Substitutions in a minibinder against Clostridium cytidylate kinase

The target was cytidylate kinase from Clostridium, possibly a single domain of it: MKITITGDLYSGKSSVAKGVCEVMDYTYFSVGELQRRLAVEKGMSIMEYNDYVFQNNLDHEVDNRTMAIGIENENFIFDARLAWYFIPNSFKIYFKVDIDIAVERAMESNRGECENYTCVQEAKERIIGRRRLEVTRFNEIYNIDIDNDSNYDLVIDTSHMTMKAVIEKTIEKLRECSDKK

The starting minibinder was: MTRAERRAVIARIARRLPEGGGKFLIEQLEELKKKDPESKEVFKEFFYYLIIFMPDNPEAIDVLVKALQ

Predicted structure:
Amino acid sequence: MKITITGDLYSGKSSVAKGVCEVMDYTYFSVGELQRRLAVEKGMSIMEYNDYVFQNNLDHEVDNRTMAIGIENENFIFDARLAWYFIPNSFKIYFKVDIDIAVERAMESNRGECENYTCVQEAKERIIGRRRLEVTRFNEIYNIDIDNDSNYDLVIDTSHMTMKAVIEKTIEKLRECSDKK
Amino acid sequence: MTRAERRAVIARIARRLPEGGGKFLIEQLEELKKKDPESKEVFKEFFYYLIIFMPDNPEAIDVLVKALQ
Repeated sequence: MKITITGDLYSGKSSVAKGVCEVMDYTYFSVGELQRRLAVEKGMSIMEYNDYVFQNNLDHEVDNRTMAIGIENENFIFDARLAWYFIPNSFKIYFKVDIDIAVERAMESNRGECENYTCVQEAKERIIGRRRLEVTRFNEIYNIDIDNDSNYDLVIDTSHMTMKAVIEKTIEKLRECSDKK
Repeated sequence: MTRAERRAVIARIARRLPEGGGKFLIEQLEELKKKDPESKEVFKEFFYYLIIFMPDNPEAIDVLVKALQ
């Protein structure tokens, strides 16, 4: 089965995807790992590679390699914001999280630095603002709406679930779709 | 500024982000505002660069988010 995942900031999607891959014996792909591999192929550091790609308008190379991975491989999860778009025959999962839970998770990552109302409000504004800009930029570049739930085959709300419970639910849903094939 | 010139400026600034941090980035964006009446387009392209190529630098991303609001 070909699976792509995306989700909200602080949804825990990457950890869930890795856990699912371990149980199902699936290959885990990500854009970051792909970029590092491409850098090695060119004999460059990741910083040099990113600079080279960006300055030469080769940012489509990552998109093309994502499409190629989707064509050439089976039994994988591809973890990337736009993998669902570049691997259209994948089963597309979106992991949601409520904004207040995302803020709590973000503040836990910065434990001991700032816990007052101002820091919480600032974290919330940054998460919301970042998402809005992502939606706008991906719409301008690719003519898509990443907030449209109709893009995805499965949407899982992680707000009140443990990581273990999310992994188990994801596997259950994937097996249901596989049995119907 | 052309798309190529814009990307060259962004790449030059991004190379120095690991050492310079958020304060350096704020200074560079303010300089761009003074020199280029279309600096918002540079900031949009820079935001795209950061989320694709440097997603592990939330400080820099937050600076761009703030500058674009």

All structures and binding outcomes here came from prediction, and nothing was measured.

1. The first mutant carried R15F in binder helix 1, where the arginine formed a salt bridge with target D51. With this substitution, the complex was predicted to be less stable than the starting one. F15 still lay against D51, but a phenyl ring cannot pair with a carboxylate, which probably explained the loss. Binder E45 also stopped touching target F54.

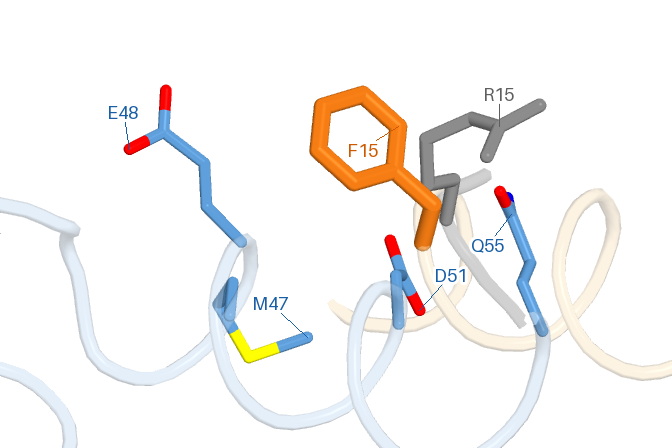
R15F near target M47, E48, D51 and Q55, with the old side chain in gray, the new one in orange and target residues in blue. The close-ups each come from a single predicted structure, whose polar contacts are dashed; the text goes by what most predictions agree on, which may be fewer bonds.

2. Y48D, in helix 3, replaced a tyrosine that rested on target I141. Introducing it gave tighter predicted binding, and this became the best design so far. D48 formed a salt bridge with target R137. That charge pair apparently outweighed the lost hydrophobic contacts, including binder I52 on target F138, and a lost backbone hydrogen bond from binder F53 to target N50.

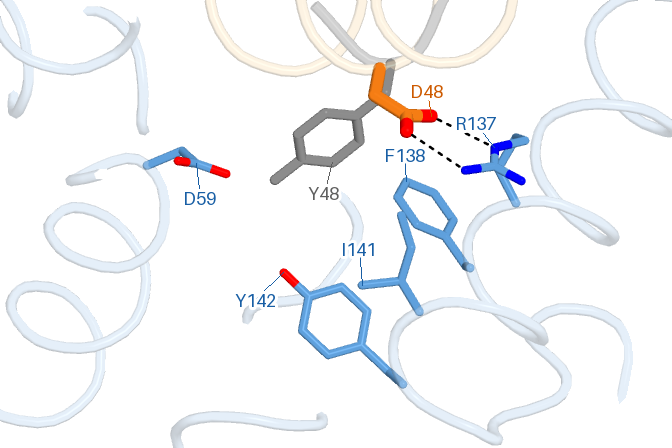
Y48D with target D59, R137, F138, I141 and Y142.

3. R15N was combined with I61G in helix 4. R15 had paired with target D51 and now also touched M47, while I61 lay against target R130. When the binder took on both, its predicted engagement was severely impaired. No reliable bound structure emerged. Asparagine cannot keep the salt bridge, and glycine removes packing and tends to weaken helices, so either could have been responsible.

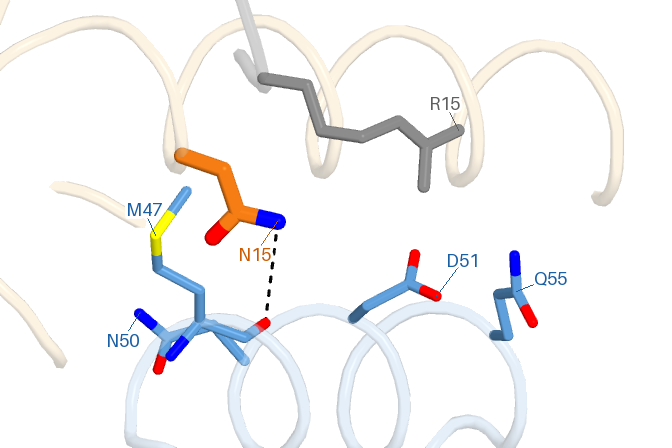
R15N with target M47, N50, D51 and Q55.

4. This mutant carried A8F, R15Q, F47A and F53R. A8 grazed target Q55, and R15 contacted M47 and D51. In helix 3, F47 sat on target L133, E134 and R137, and F53 on N50, V53 and F54. Here the substitutions sharply lowered predicted binding. The binder could not be placed with confidence. Losing both aromatic rings along with a salt bridge was a plausible cause, though the effects could not be separated.

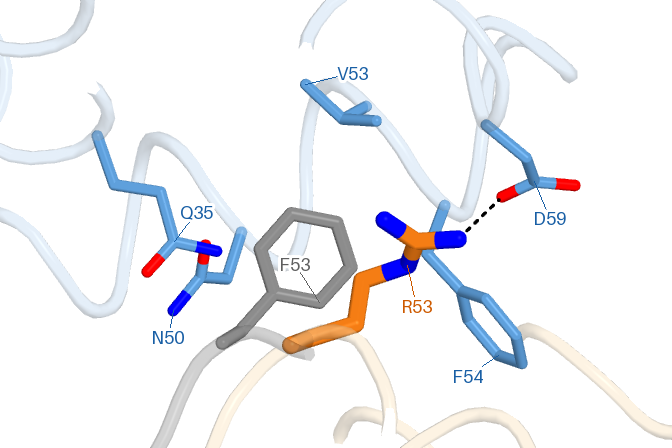
F53R with target Q35, N50, V53, F54 and D59.

5. R7Q came with K66R. In helix 1, R7 lay on target F54, hydrogen bonded to its backbone and to N57, and formed a salt bridge with D59. K66, in helix 4, had no lasting target contact. The pair was predicted to be a major setback. Q7 kept the F54 packing and the N57 bond but lost the backbone bond and salt bridge, and binder E45 left F54. The thinner network may have mattered, but R66 could not be excluded, even though it stayed off the target.

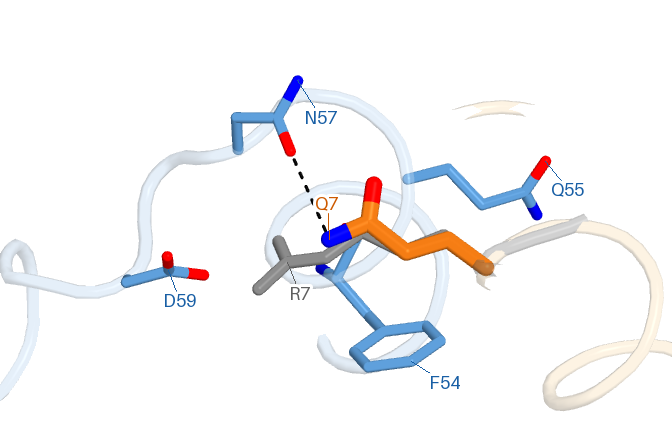
R7Q with target F54, Q55, N57 and D59.

6. R7Q and K66R appeared again, now with F47M and D48S. Besides the R7 network, this altered the ring lying on target L133, E134 and R137 and the aspartate paired with R137. The predicted change in binding was a large decrease. No dependable binding mode was found. Serine would give up the charge pair, but since R7Q with K66R had already fared badly, little could be learned about the additions.

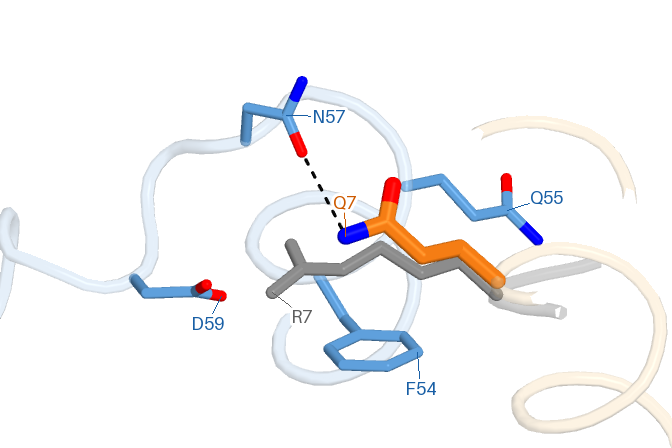
R7Q beside target F54, Q55, N57 and D59.

7. K66L alone replaced the helix 4 lysine that made no consistent contact with the target. With leucine there, the modelled complex was far less stable. L66 did not engage the target either, but contacts shifted elsewhere. Binder A8, I52 and P55 picked up target Q55, D59 and R81, respectively, while binder A11, E45 and V65 lost Q55, F54 and R130. These shifts did not clearly explain so large a drop.

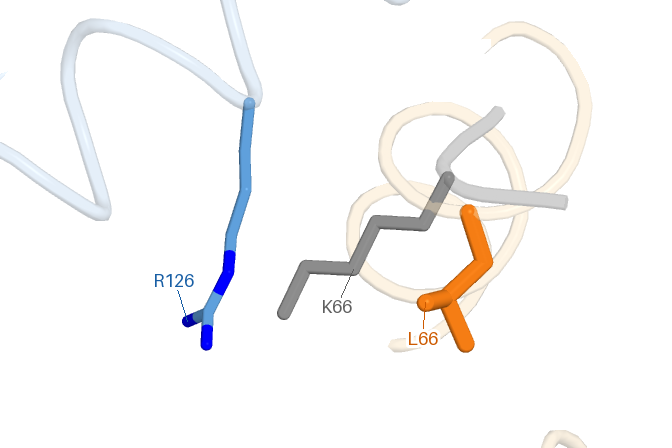
K66L with target R126.

8. R3K was paired with K35R. R3, in helix 1, only brushed target N57 and D59, and K35, in helix 2, was off the interface. Introducing both left predicted binding about steady, and the Y48D design stayed the best so far. K3 just reached N57, and R35 found no partner. Both swaps kept the positive charge at positions that seemed to contribute little.

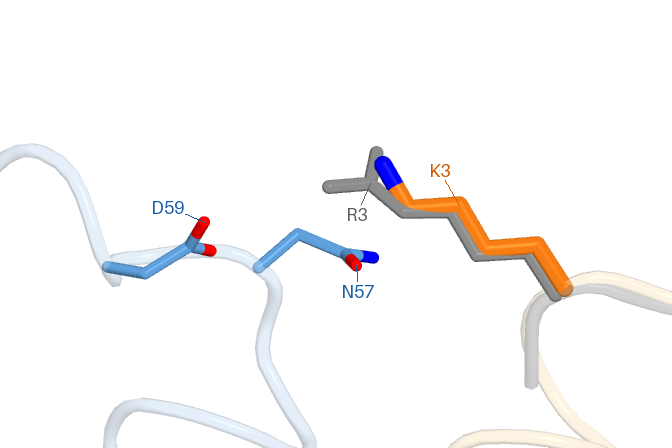
R3K with target N57 and D59.

9. A11V and I26R came next. A11, in helix 1, touched target Q55, while I26, in helix 2, had no regular target contact. With both, predicted engagement was enhanced, and this mutant became the best design so far. V11 reached D51 as well as Q55, binder K44 settled against target R137, and binder Y49 gained a hydrogen bond to D51. Valine plausibly filled the space better, although R26 could have helped indirectly without touching the target.

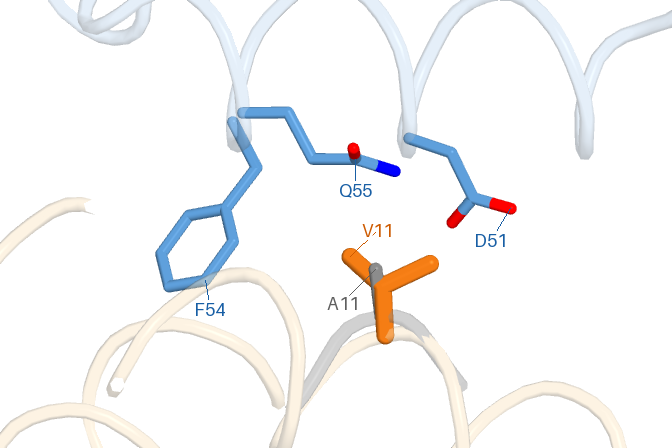
A11V with target D51, F54 and Q55.

10. This mutant combined I10F, V11N, D48E and Y49W. I10 and Y49 both rested on target F54, with Y49 also bonding to D51. V11 touched D51 and Q55, and D48 paired with R137. Here predicted binding fell steeply. The complex had no trustworthy arrangement. Larger rings may have crowded F54, but the polar N11 and the longer E48 were also candidates.

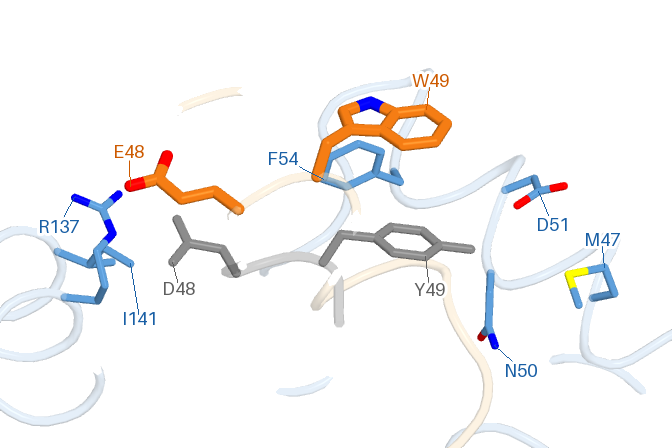
Y49W and D48E, overlaid on the earlier design's pose, with target M47, N50, D51, F54, R137 and I141.

11. R3K, D48Y, I51F and L68Y were made together. R3 skimmed target N57 and D59, and D48 paired with R137. I51, in helix 3, touched target F138 and made a backbone hydrogen bond to R81, while L68, in helix 4, lay on L133. The set was a large predicted step backward. Y48 contacted D59 and I141, F51 moved to R130 and E134, K3 touched N57, and Y68 stayed on L133. Binder K44 and F47 both lost R137. Giving up that arginine likely contributed, consistent with the earlier gain from Y48D.

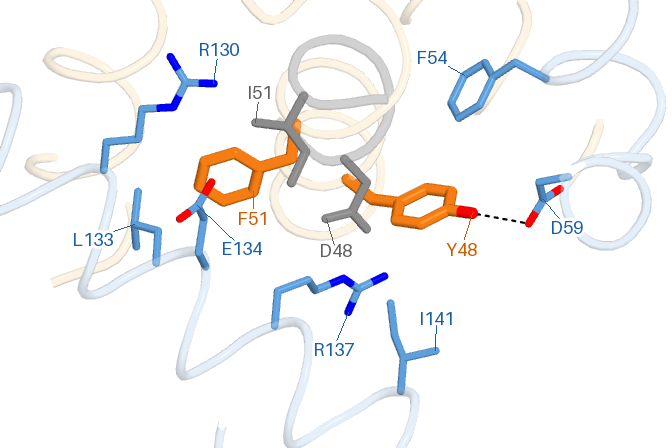
I51F and D48Y with target F54, D59, R130, L133, E134, R137 and I141.

12. The next mutant carried K44A, I51V, D62G and L68R. K44, in helix 3, leaned on target R137, and I51 contacted R81 and F138. D62, in helix 4, formed a salt bridge with R126, and L68 touched L133. The computed effect on binding was a large decrease. A44 and R68 kept their partners, but V51 only grazed R81, R130 and E134, and G62 hardly reached R126. The smaller side chains may have left gaps, and glycine may have loosened the helix.

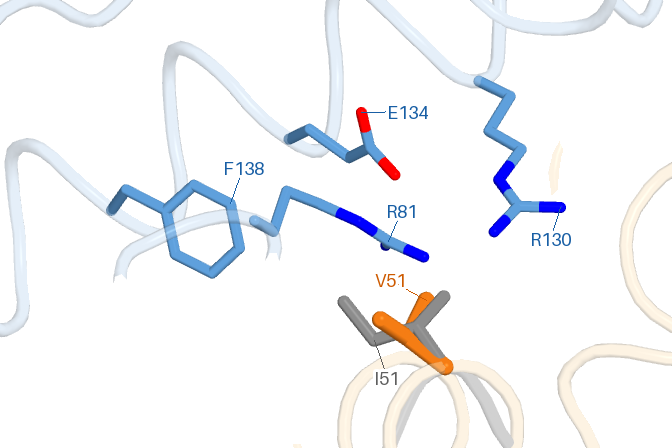
I51V with target R81, R130, E134 and F138.

13. R3Y, V11G, F53S and L68F were combined. R3 was marginal to target N57 and D59, V11 touched D51 and Q55, F53 covered N50, V53 and F54, and L68 met L133. Once the binder acquired these, the complex was expected to be much less stable. No convincing placement was obtained. Glycine and serine would strip nonpolar surface from the region around target F54, a reasonable explanation that this mutant could not isolate.

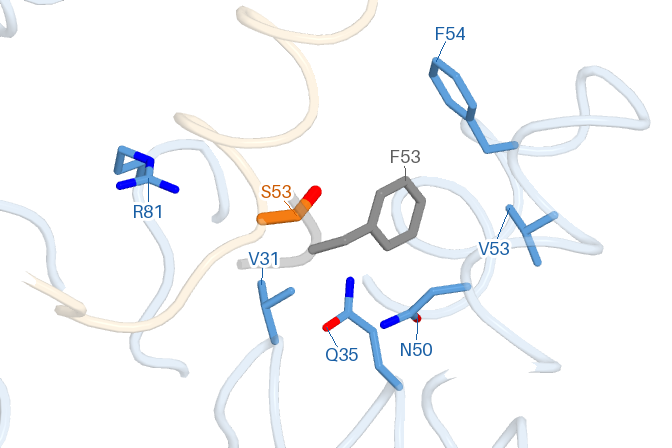
F53S, overlaid on the earlier design's pose, with target V31, Q35, N50, V53, F54 and R81.

14. This mutant had R7N, E45Q, F53Y and D62L. R7 held target F54, N57 and D59, and E45, in helix 3, scarcely touched F54. F53 sat on N50, V53 and F54, and D62 paired with R126. Introducing them left predicted binding roughly level, and they were not kept. N7 lost the salt bridge but, unlike Q7, retained the bond to the F54 backbone. Y53 stayed on N50 and F54 and hydrogen bonded to D59, L62 lay against E122, E125 and R126, and Q45 left the interface. Neither salt bridge seemed indispensable, perhaps because new contacts compensated.

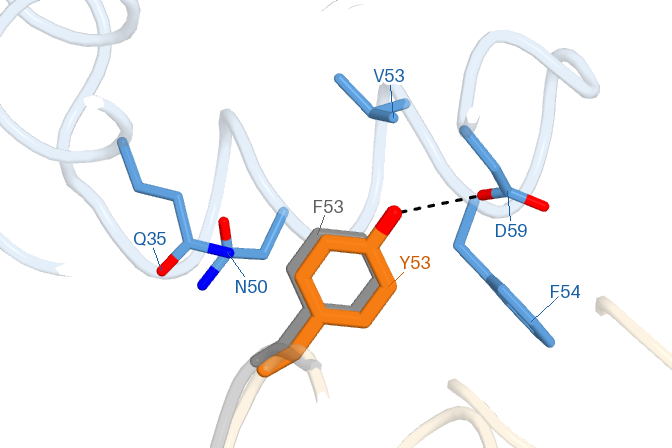
F53Y with target Q35, N50, V53, F54 and D59.

15. R3K was tried with L68F, changing the arginine at the fringe of target N57 and D59 and the leucine on L133. With these, predicted engagement was impaired. K3 touched N57, F68 remained on L133, and binder K44 came close to the like-charged target R137. Since R3K had been tolerated alongside K35R, suspicion fell on the bulkier F68.

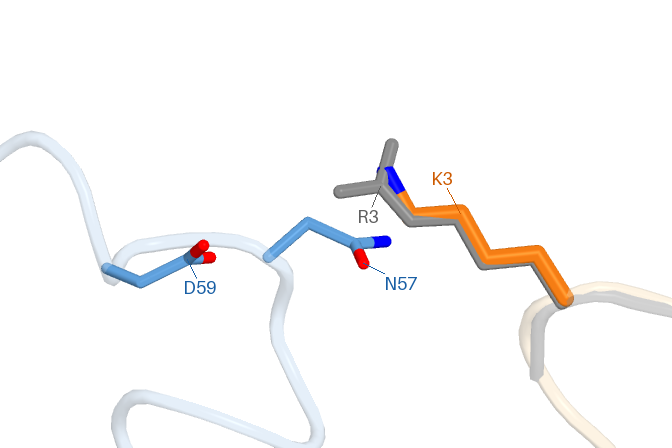
R3K beside target N57 and D59.

16. R3K was then made alone, again replacing a light contact with target N57 and D59. Here predicted binding held about steady, and the substitution was not kept. K3 grazed N57, and binder I51 gained contact with target E134. This pointed more firmly to L68F as the cause of the previous loss.

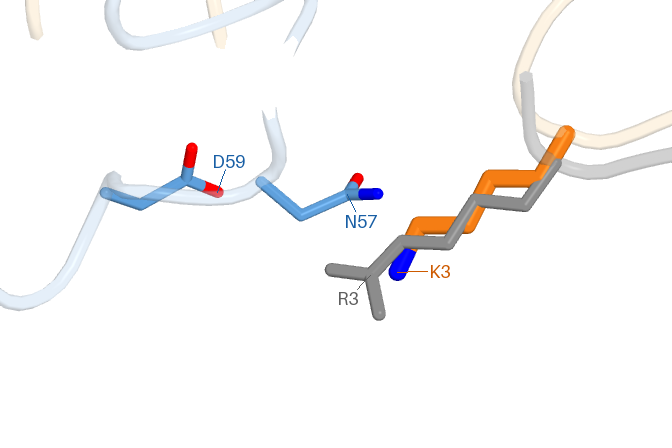
The R3K site with target N57 and D59.

17. V9L changed a helix 1 residue with no persistent target contact. It was predicted to be a wash and was not carried forward. L9 also stayed off the target, which probably explained the indifference. Binder K44 again approached target R137, so that like-charge encounter did not by itself bring a clear penalty.

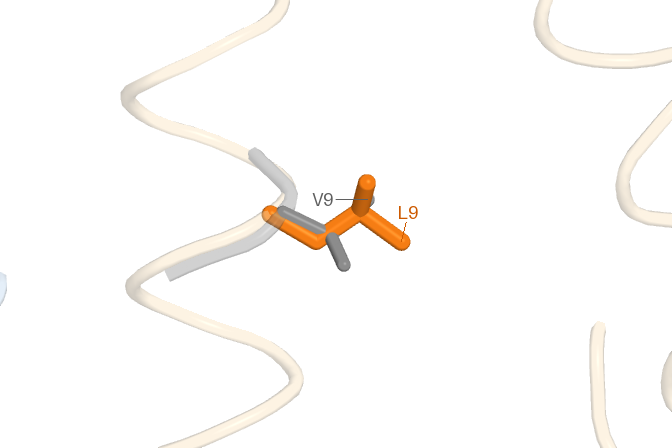
V9L, with no target residue near enough to be drawn.

18. This mutant combined L29V, K44L, I52L and P58D. L29, in helix 2, and P58, in helix 4, had no stable target contacts. K44 lay on target R137, and I52, in helix 3, hydrogen bonded to Q35 through its backbone. The predicted change in binding was a large increase, making this the best design so far. D58 formed a salt bridge with target R130 and a hydrogen bond to Y10. L44 kept the R137 packing without a positive charge, L52 kept the Q35 bond, and V29 stayed off the target. Binder P55 gained a backbone bond to R130, and I51 traded F138 for packing on R81 and E134, while V65 lost R130 and L68 lost L133. Better charge matching was a likely reason for the gain, but no substitution was tested alone.

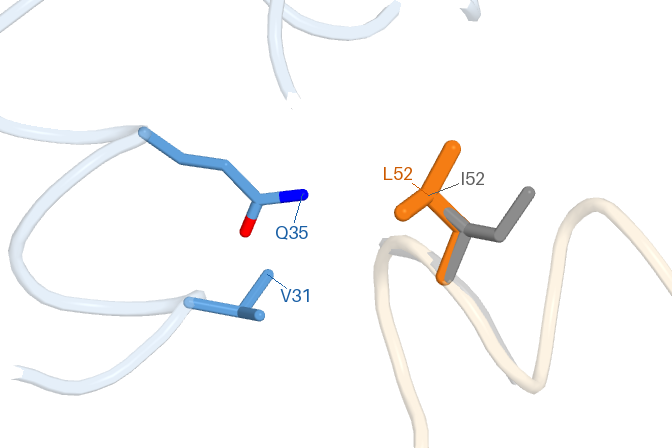
I52L with target V31 and Q35.

That last mutant was the best overall, carrying A11V, I26R, L29V, K44L, Y48D, I52L and P58D. It had a confidently modelled interface and far better predicted binding than the start: MTRAERRAVIVRIARRLPEGGGKFLREQVEELKKKDPESKEVFLEFFDYLILFMPDNDEAIDVLVKALQ

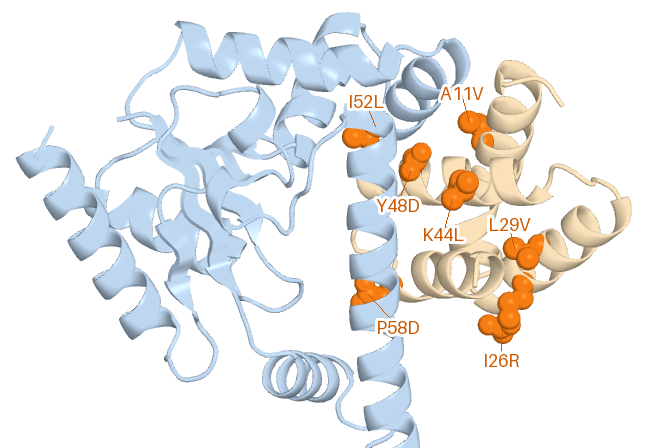
The final complex, with the target in pale blue, the binder in pale orange and side chains that differ from the start as orange spheres.

Around target F54, the predictions favored nonpolar packing from binder I10, Y49 and an aromatic residue at 53, with V11 on neighboring D51 and Q55. They also favored a side chain at binder position 7 that bonded to the F54 backbone and N57, and R15 paired with target D51.

Along the target helix bearing R126, R130 and R137, the predictions favored acidic partners. D48 had the clearest support, D58 arrived within a successful combination, and D62 could be exchanged for leucine in one mutant. Binder L44, F47, I51, I61 and V65 supplied the packing beside those charges.

The predictions argued against losing the charge at binder positions 15 or 48, placing leucine at 66 and, probably, putting an aromatic ring at 68. Glycine at interface positions and loss of the rings at 47 or 53 also accompanied large predicted losses, though only in mutants with several substitutions.